User: The target is a four helix bundle protein from a Gemmatimonadaceae bacterium: MRYWGVHNFRKLTVWDRSRVFAQEVYVLTARVVRPEQRVVSAQLRRSALSIPANIAEGCGKASRAETVRYLEIACGSVAESEHHLQMAADLVILPSASCATLAEEASQLRKMLRALIARLPK
The starting design is an 89-residue minibinder: DDELLADLLEMMDGMSVAGLAAIIDIAADELRQSGGRDDRQIRAILRMAYMRFRRKVRREIRNSPGNEEKQRRLRAALRRMEEAVEEAQ

In silico complex, binder last:
């Protein structure tokens, strides 16, 4: 079973942008200081970190079917991040302008993931 | 914060070395950008991901007797990851 070598996820533009997205979520959610609001922050951080992790997992799989499965999990994590950003904005936990900016990046990540899946060999 | 770490540890336990490497890269980058201030959580994430990565790589080396090319690639990957972690700290 191959993992890491033949498929270098670090060279994927979508991986690099998902990495930056996760870092920006980390920076944005660092301003959440109220304990009762930390659940939304934790959920957003988890879903954001899950995107690049699952892209990397997919790149390490030996079959197209498994690669697609993990890229689709990454798409689900993008959708979860969009949901948590919307919730954080609606509940006035995070600034709505910042949430909207990150939600737009999430939308672009979803488009890139769909394009990547469509371009997979064979 | 303790809830986030517990969730991430559970996620990491189910990951291969590729997923763990991605988490290590992200955590290391965050530490370098932050300058080390107020980073207890991200340092814990980095350490936990690296320990899991190392354990899985070492197991795969042990499980590959006679495959010297695979062992060399795995050892090189381990060295590169160790250097990245050291540089972040």
């Amino acid at each position: 079973m191959r993992y890491w070598g033949v498929h270098n996820f670090r060279k994927l533009t979508v991986w690099d942008r998902s990495r930056v997205f996760a870092q920006e979520v980390y920076v944005l959610t660092a301003r959440v200081v109220r304990p009762e609001q930390r659940v939304v922050s934790a959920q957003l951080r988890r879903s954001a970190l899950s995107i690049p992790a699952n892209i990397a997992e997919g790149c390490g799989k030996a079959s197209r079917a498994e690669t697609v499965r993990y890229l689709e999990i990454a798409c689900g994590s993008v959708a979860e991040s969009e949901h948590h950003l919307q919730m954080a904005a609606d509940l006035v936990i995070l600034p709505s302008a910042s949430c909207a900016t990150l939600a737009e990046e999430a939308s672009q990540l979803r488009k890139m993931l769909r394009a990547l899946i469509a371009r997979l060999p064979k | 914060d303790d809830e986030l770490l517990a969730d991430l540890l559970e996620m990491m336990d189910g990951m291969s070395v590729a997923g763990l490497a991605a988490i290590i890269d992200i955590a290391a980058d965050e530490l370098r950008q932050s300058g080390g201030r107020d980073d207890r959580q991200i340092r814990a994430i980095l350490r936990m991901a690296y320990m899991r990565f190392r354990r899985k790589v070492r197991r795969e080396i042990r499980n590959s007797p006679g495959n010297e090319e695979k062992q060399r690639r795995l050892r090189a990957a381990l060295r590169r990851m160790e250097e990245a972690v050291e540089e972040a700290q």
How does it sit?

Expert: All structures and binding outcomes here come from computation, not measurement. The binder's first helix rests Leu4, Leu8 and Met11 along the target's Ala42, Arg46, Leu49 and Ser50, and the following loop meets target Ala53 and Glu57. Its second helix lies against target Phe9, Trp15 and Pro52, forming salt bridges to Arg10 and Arg19. Its third reaches target Tyr26 and Arg45.

User: Would Gly19→Ala be expected to raise or lower binding?

Expert: Lower it, the prediction says. The binder's Gly19, in helix 2, just grazes target Ala53, Ala56 and Glu57. With alanine, the mutant has no reliably predicted position on the target, perhaps because even a methyl group crowds this spot. The starting design stays the parent, the best design so far.

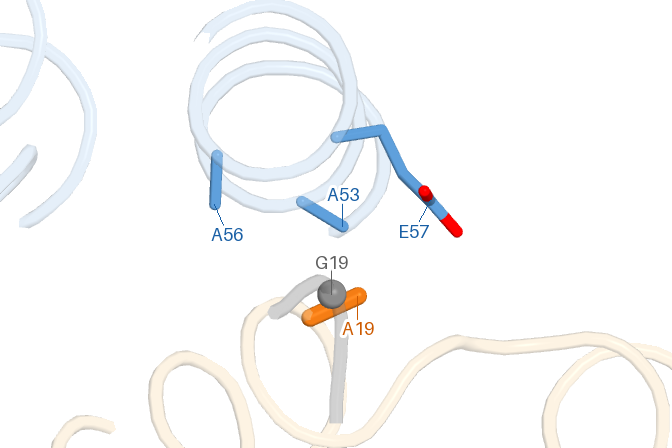
Gly19→Ala beside target Ala53, Ala56 and Glu57, with the old side chain gray, the new one orange and target residues blue. Throughout, dashed lines are the polar contacts of just the one model drawn; the discussion ignores those that don't recur across predictions.

User: I'm deciding whether to order Phe53→Pro with Glu60→Tyr. Better or worse than the parent?

Expert: Worse; predicted binding drops. Neither of these helix 3 residues holds a steady contact in the parent, and the mutant's placement is uncertain. Proline may disrupt the helix, but its effect can't be separated from the tyrosine's.

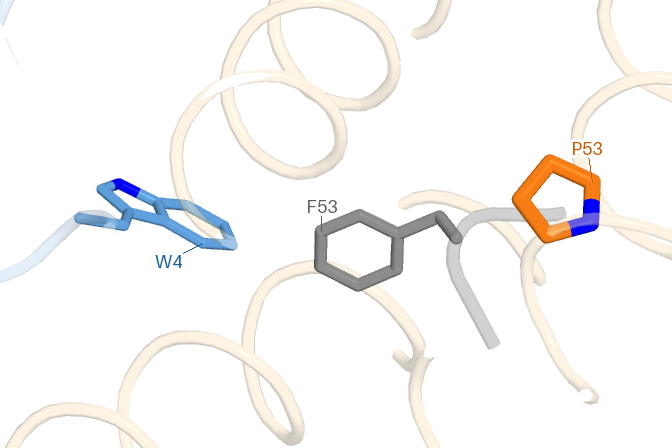
Phe53→Pro near target Trp4, with the mutant overlaid on the parent's pose.

User: I need a binder at least as good as the parent. Does Val57→Phe clear that bar?

Expert: Yes, it is predicted to surpass it by far, and it becomes the parent. Neither side chain at this helix 3 position steadily touches the target. Elsewhere, binder Gly19 gains a backbone hydrogen bond to target Glu57, and binder Ile45 packs against target Tyr26, although binder Arg80 also nears the like-charged target Arg10. The larger ring may settle the binder's own helices, helping indirectly.

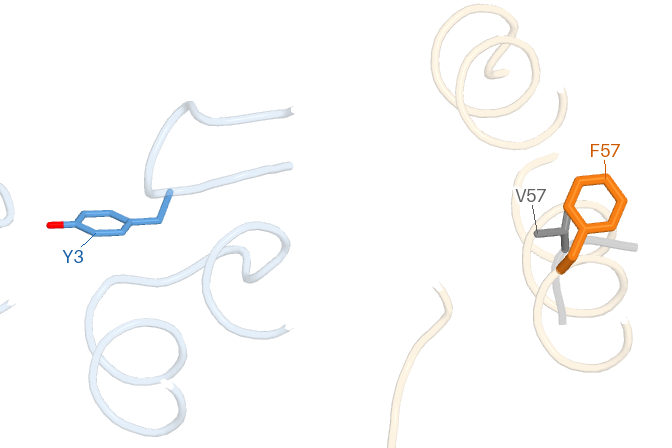
Val57→Phe, shown with target Tyr3.

User: Gln41→Val with Arg73→Asn: good idea or bad idea?

Expert: Bad idea; modelled binding drops. In helix 3, the binder's Gln41 hydrogen bonds to target Arg45, whereas valine only brushes target Tyr26, and binder Ile45 loses its hold on that ring. In helix 4, Asn73 removes a positive charge from beside target Arg2. That sounds helpful, so the helix 3 losses are the likelier cause, though neither mutation is tested alone.

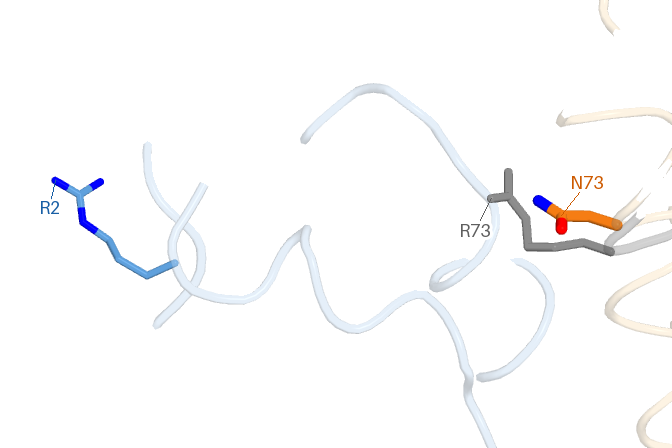
Arg73→Asn near target Arg2.

User: Is Ala22→Glu predicted to improve on the parent?

Expert: No, it is predicted to be a large step backward. The binder's Ala22, in helix 2, nestles against target Phe9 and Trp15, while the mutant finds no dependable binding arrangement. A longer, charged side chain probably fits poorly against these aromatic rings.

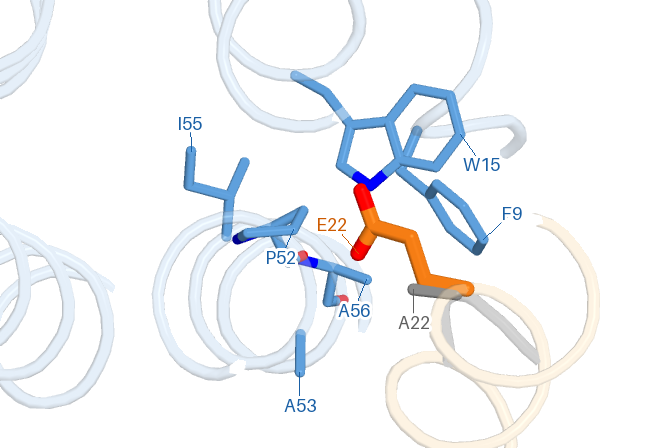
Ala22→Glu overlaid on the parent's pose, among target Phe9, Trp15, Pro52, Ala53, Ile55 and Ala56.

User: How's predicted binding affected by Ala21→Ile?

Expert: Negatively, in the prediction. The neighboring Ala21 only skims target Phe9 and Arg10, and isoleucine packs against Phe9. That added contact doesn't explain the drop, but it shows that more packing is no guarantee of a better design.

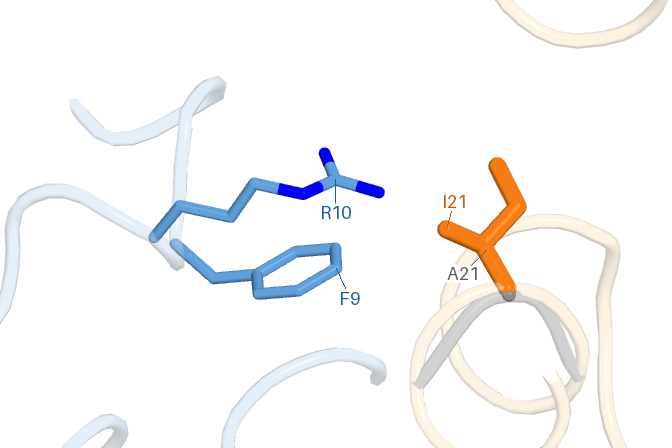
Ala21→Ile beside target Phe9 and Arg10.

User: In the parent carrying Phe57, would Gly19→Ala be expected to raise or lower binding?

Expert: Lower it sharply, according to the prediction. The binder's Gly19 now makes a backbone hydrogen bond to target Glu57, and alanine again leaves the complex poorly defined. Such a close backbone approach seems to leave no room for a side chain.

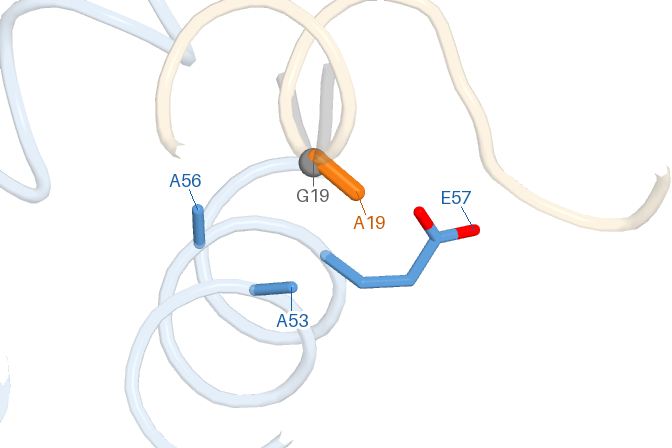
Gly19→Ala in the Phe57 parent, beside target Ala53, Ala56 and Glu57.

User: If I order Glu30→Leu, is its predicted binding better or worse?

Expert: Better; predicted binding improves greatly, and this becomes the parent. The binder's Glu30, in helix 2, hardly reaches target Gln23 and Val27. Leucine packs against target Gln23 and Tyr26. It plausibly covers the tyrosine ring without the cost of pulling a charge out of water.

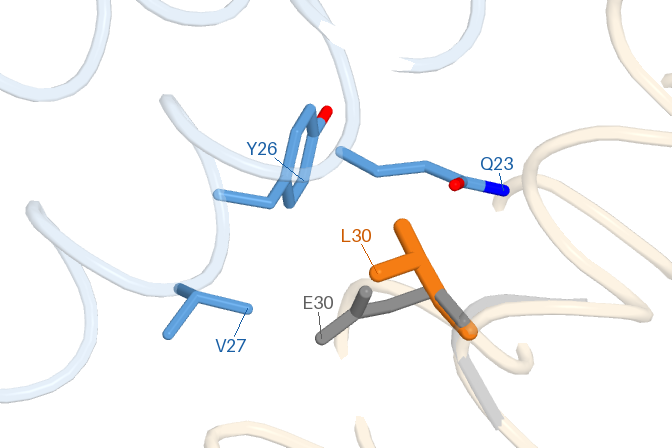
Glu30→Leu beside target Gln23, Tyr26 and Val27.

User: Does Met15→Val with Ser16→Lys at least match the parent?

Expert: No, it is predicted to fall far short. In the loop before helix 2, the binder's Met15 spans target Ala53 and Glu57, but the shorter valine reaches only Ala53. Binder Ser16 hydrogen bonds to Glu57 through both backbone and side chain; lysine keeps only the backbone bond and makes no salt bridge. Binder Arg80 also leaves target Arg10. A looser grip on Glu57 is the likely cost, and either mutation could be responsible.

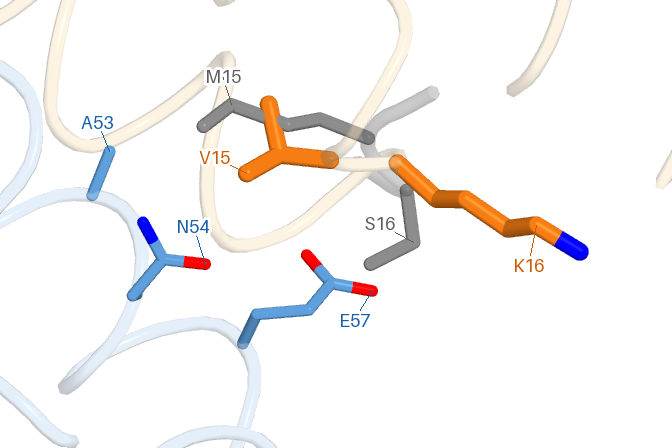
Met15→Val and Ser16→Lys beside target Ala53, Asn54 and Glu57.

User: Leu8→Gln: good idea or bad idea?

Expert: Neither, really. Predicted binding holds steady, so the parent stays. The binder's Leu8, in helix 1, packs against target Arg46, while glutamine hydrogen bonds to the backbone of target Ala42. Binder Leu4 gains contact with target Arg38, and binder Met15 loses target Glu57. These exchanges appear to balance.

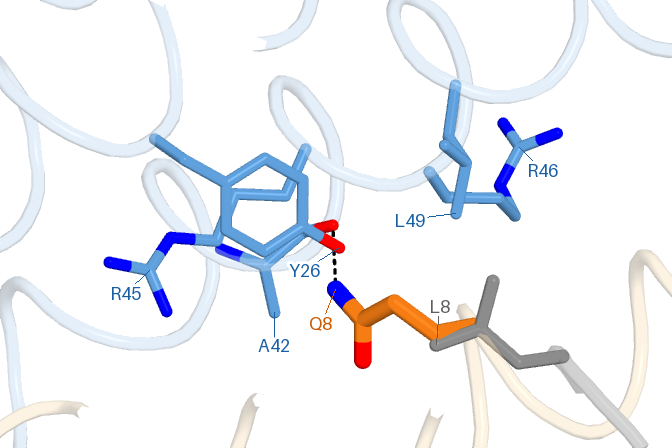
Leu8→Gln among target Tyr26, Ala42, Arg45, Arg46 and Leu49.

User: Would Leu8→Ala with Arg80→Gln be an improvement?

Expert: No, the prediction is a big step backward. Alanine gives up the packing on target Arg46 and, unlike glutamine there, offers no replacement. Gln80, in helix 4, removes the like charge near target Arg10 but makes no steady contact. Binder Gly19 also loses its bond to target Glu57. Position 8 may need a side chain long enough to reach, though the change at 80 could contribute.

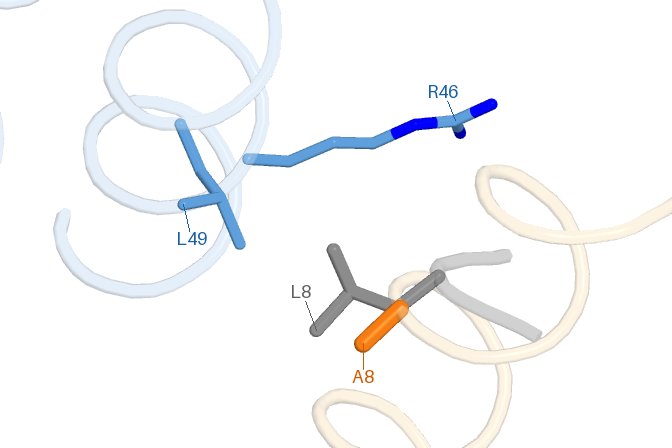
Leu8→Ala beside target Arg46 and Leu49.

User: What does Arg37→Tyr do to modelled binding?

Expert: It is predicted to hurt it badly. The binder's Arg37, in the loop after helix 2, has no lasting target contact. Tyrosine packs against target Ala30, but binder Leu4 loses target Ala42, Leu8 loses target Arg46, and Asp29 loses a hydrogen bond to target Gln23. The new contact may tilt the binder away from more useful ones.

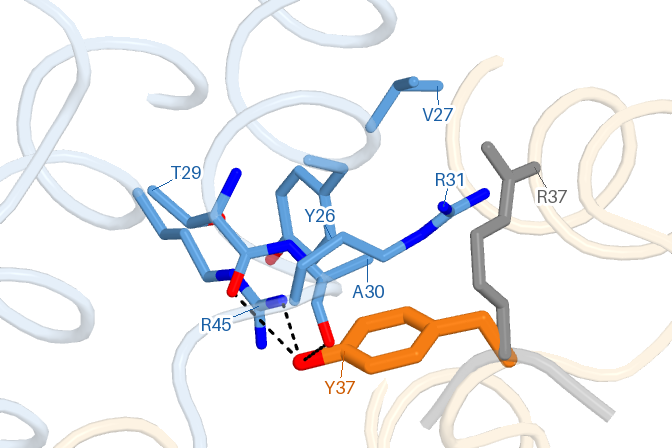
Arg37→Tyr near target Tyr26, Val27, Ala30 and Arg45.

User: Is Asp25→Met predicted to raise or lower binding?

Expert: It is expected to lower it. The binder's Asp25, in helix 2, forms a salt bridge with target Arg10. Methionine packs against target Phe9, Arg10 and Trp15 instead, which apparently doesn't repay the lost charge pairing.

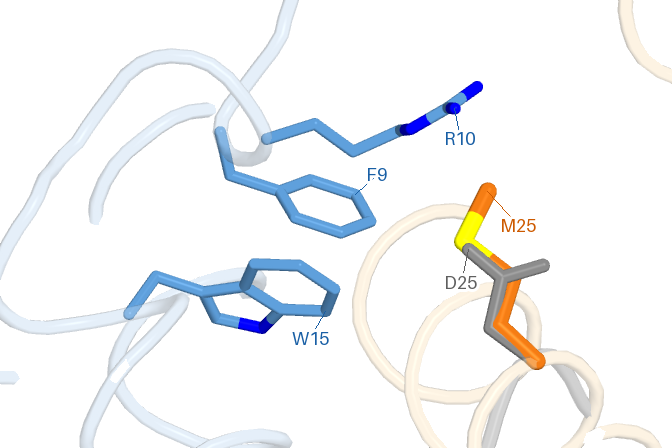
Asp25→Met beside target Phe9, Arg10 and Trp15.

User: I'm considering ordering Ala18→Pro with Arg73→Glu. Better or worse?

Expert: Better; predicted binding improves, and both mutations pass into the new parent. The binder's Ala18 lightly touches target Phe9, Ala56 and Glu57, whereas proline packs against Ala56. It sits at the start of helix 2, where proline is usually well tolerated. Glu73 turns a like-charge encounter with target Arg2 into a salt bridge. Binder Asp1 also pairs with target Arg38, and binder Leu4 gains target Arg38 and Val39. Both mutations make chemical sense, but neither can be credited alone.

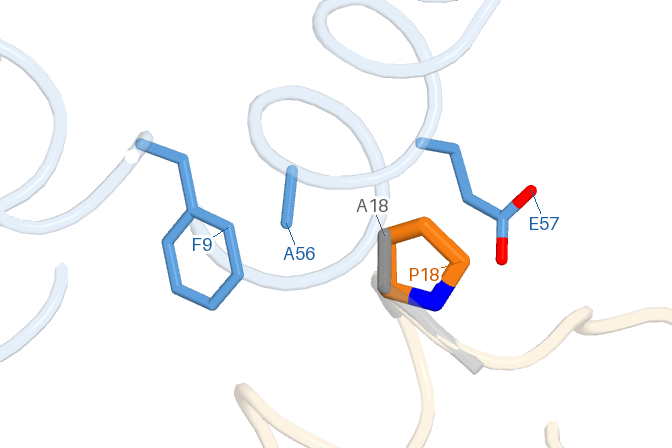
Ala18→Pro beside target Phe9, Ala56 and Glu57.

User: Is Gly36→Phe with Arg80→Glu at least as good as that parent?

Expert: No, it falls short in the prediction. The binder's loop residue Gly36 makes no steady contact, while phenylalanine packs against target Tyr26, Val27 and Ala30. Binder Arg80 packs against target Arg10 despite their like charges; glutamate loses that contact and forms no salt bridge. Binder Pro18 gains target Phe9, but Asp1 loses target Arg38, and Leu4 slides from target Arg38 and Val39 to Arg45 and Arg46. Either mutation might drive this shift.

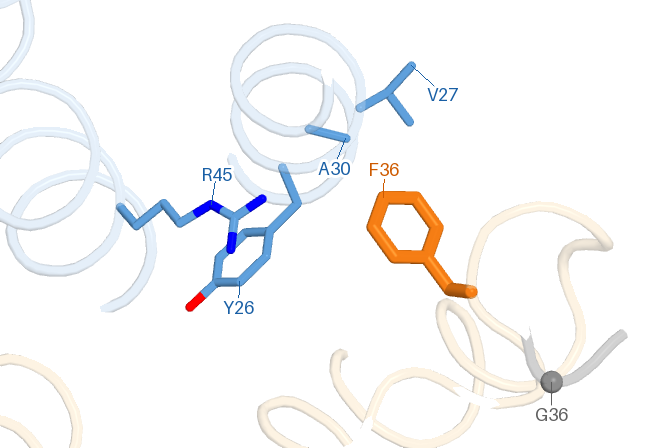
Gly36→Phe near target Tyr26, Val27, Ala30 and Arg45, with the parent overlaid on the mutant's pose.

User: Leu4→Glu with Ile42→Val: good idea or bad idea?

Expert: Neither; computed binding is about the same, and the parent stays. The binder's Leu4 packs against target Arg38, Val39 and Ala42. Glutamate loses Val39 but adds a salt bridge to Arg38, seemingly an even trade. In helix 3, Val42 touches target Tyr26 as Ile42 does.

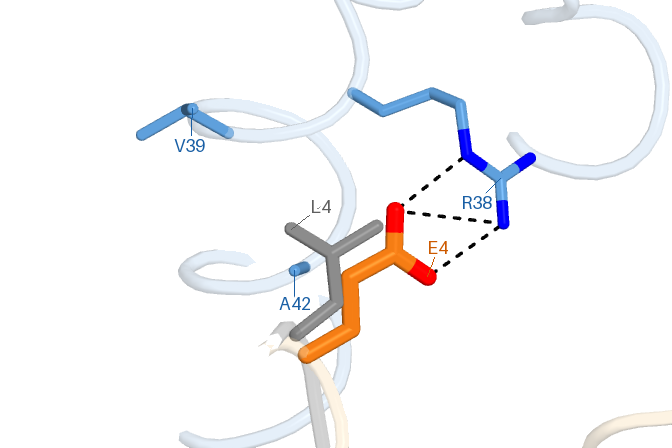
Leu4→Glu beside target Arg38, Val39 and Ala42.

User: Which design comes out best, and what does this target want?

Expert: The best carries Ala18→Pro, Glu30→Leu, Val57→Phe and Arg73→Glu. It is predicted to bind far better than the start, with a confidently modelled interface. Its sequence is: DDELLADLLEMMDGMSVPGLAAIIDIAADLLRQSGGRDDRQIRAILRMAYMRFRRKFRREIRNSPGNEEKQRELRAALRRMEEAVEEAQ

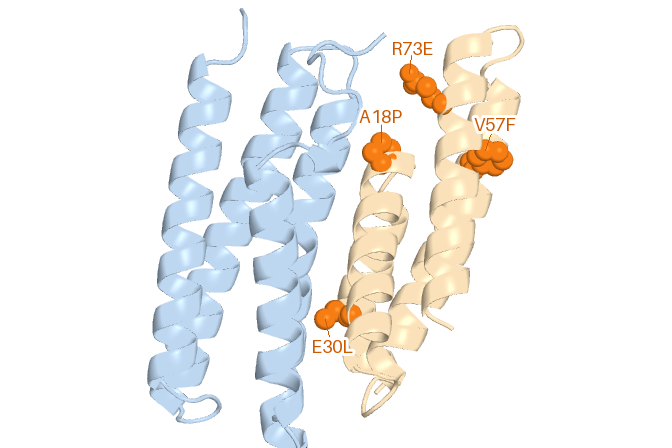
The final complex, with the target pale blue, the binder pale orange and side chains that differ from the start as orange spheres.

The predictions favor small residues where the binder's second helix comes closest: Gly19 by target Glu57, and alanines at 21 and 22 by target Phe9. They favor nonpolar packing around target Tyr26, supplied by binder Leu30, Ile42 and Ile45, and Phe57 as an apparently indirect support. Acidic residues suit the target's arginines, most clearly binder Asp25 opposite Arg10, with Asp1, Asp29 and Glu73 pairing with target Arg38, Arg19 and Arg2.

On evidence from paired mutations, they also favor Pro18 and keeping Met15, Ser16, Gln41 and Arg80. Binder positions 4 and 8 tolerate polar side chains that still reach the target. The predictions argue against crowding the close approach of helix 2, trading the Asp25 salt bridge for packing, placing proline within helix 3, and adding aromatic rings at loop positions 36 or 37, where new contacts come with losses elsewhere.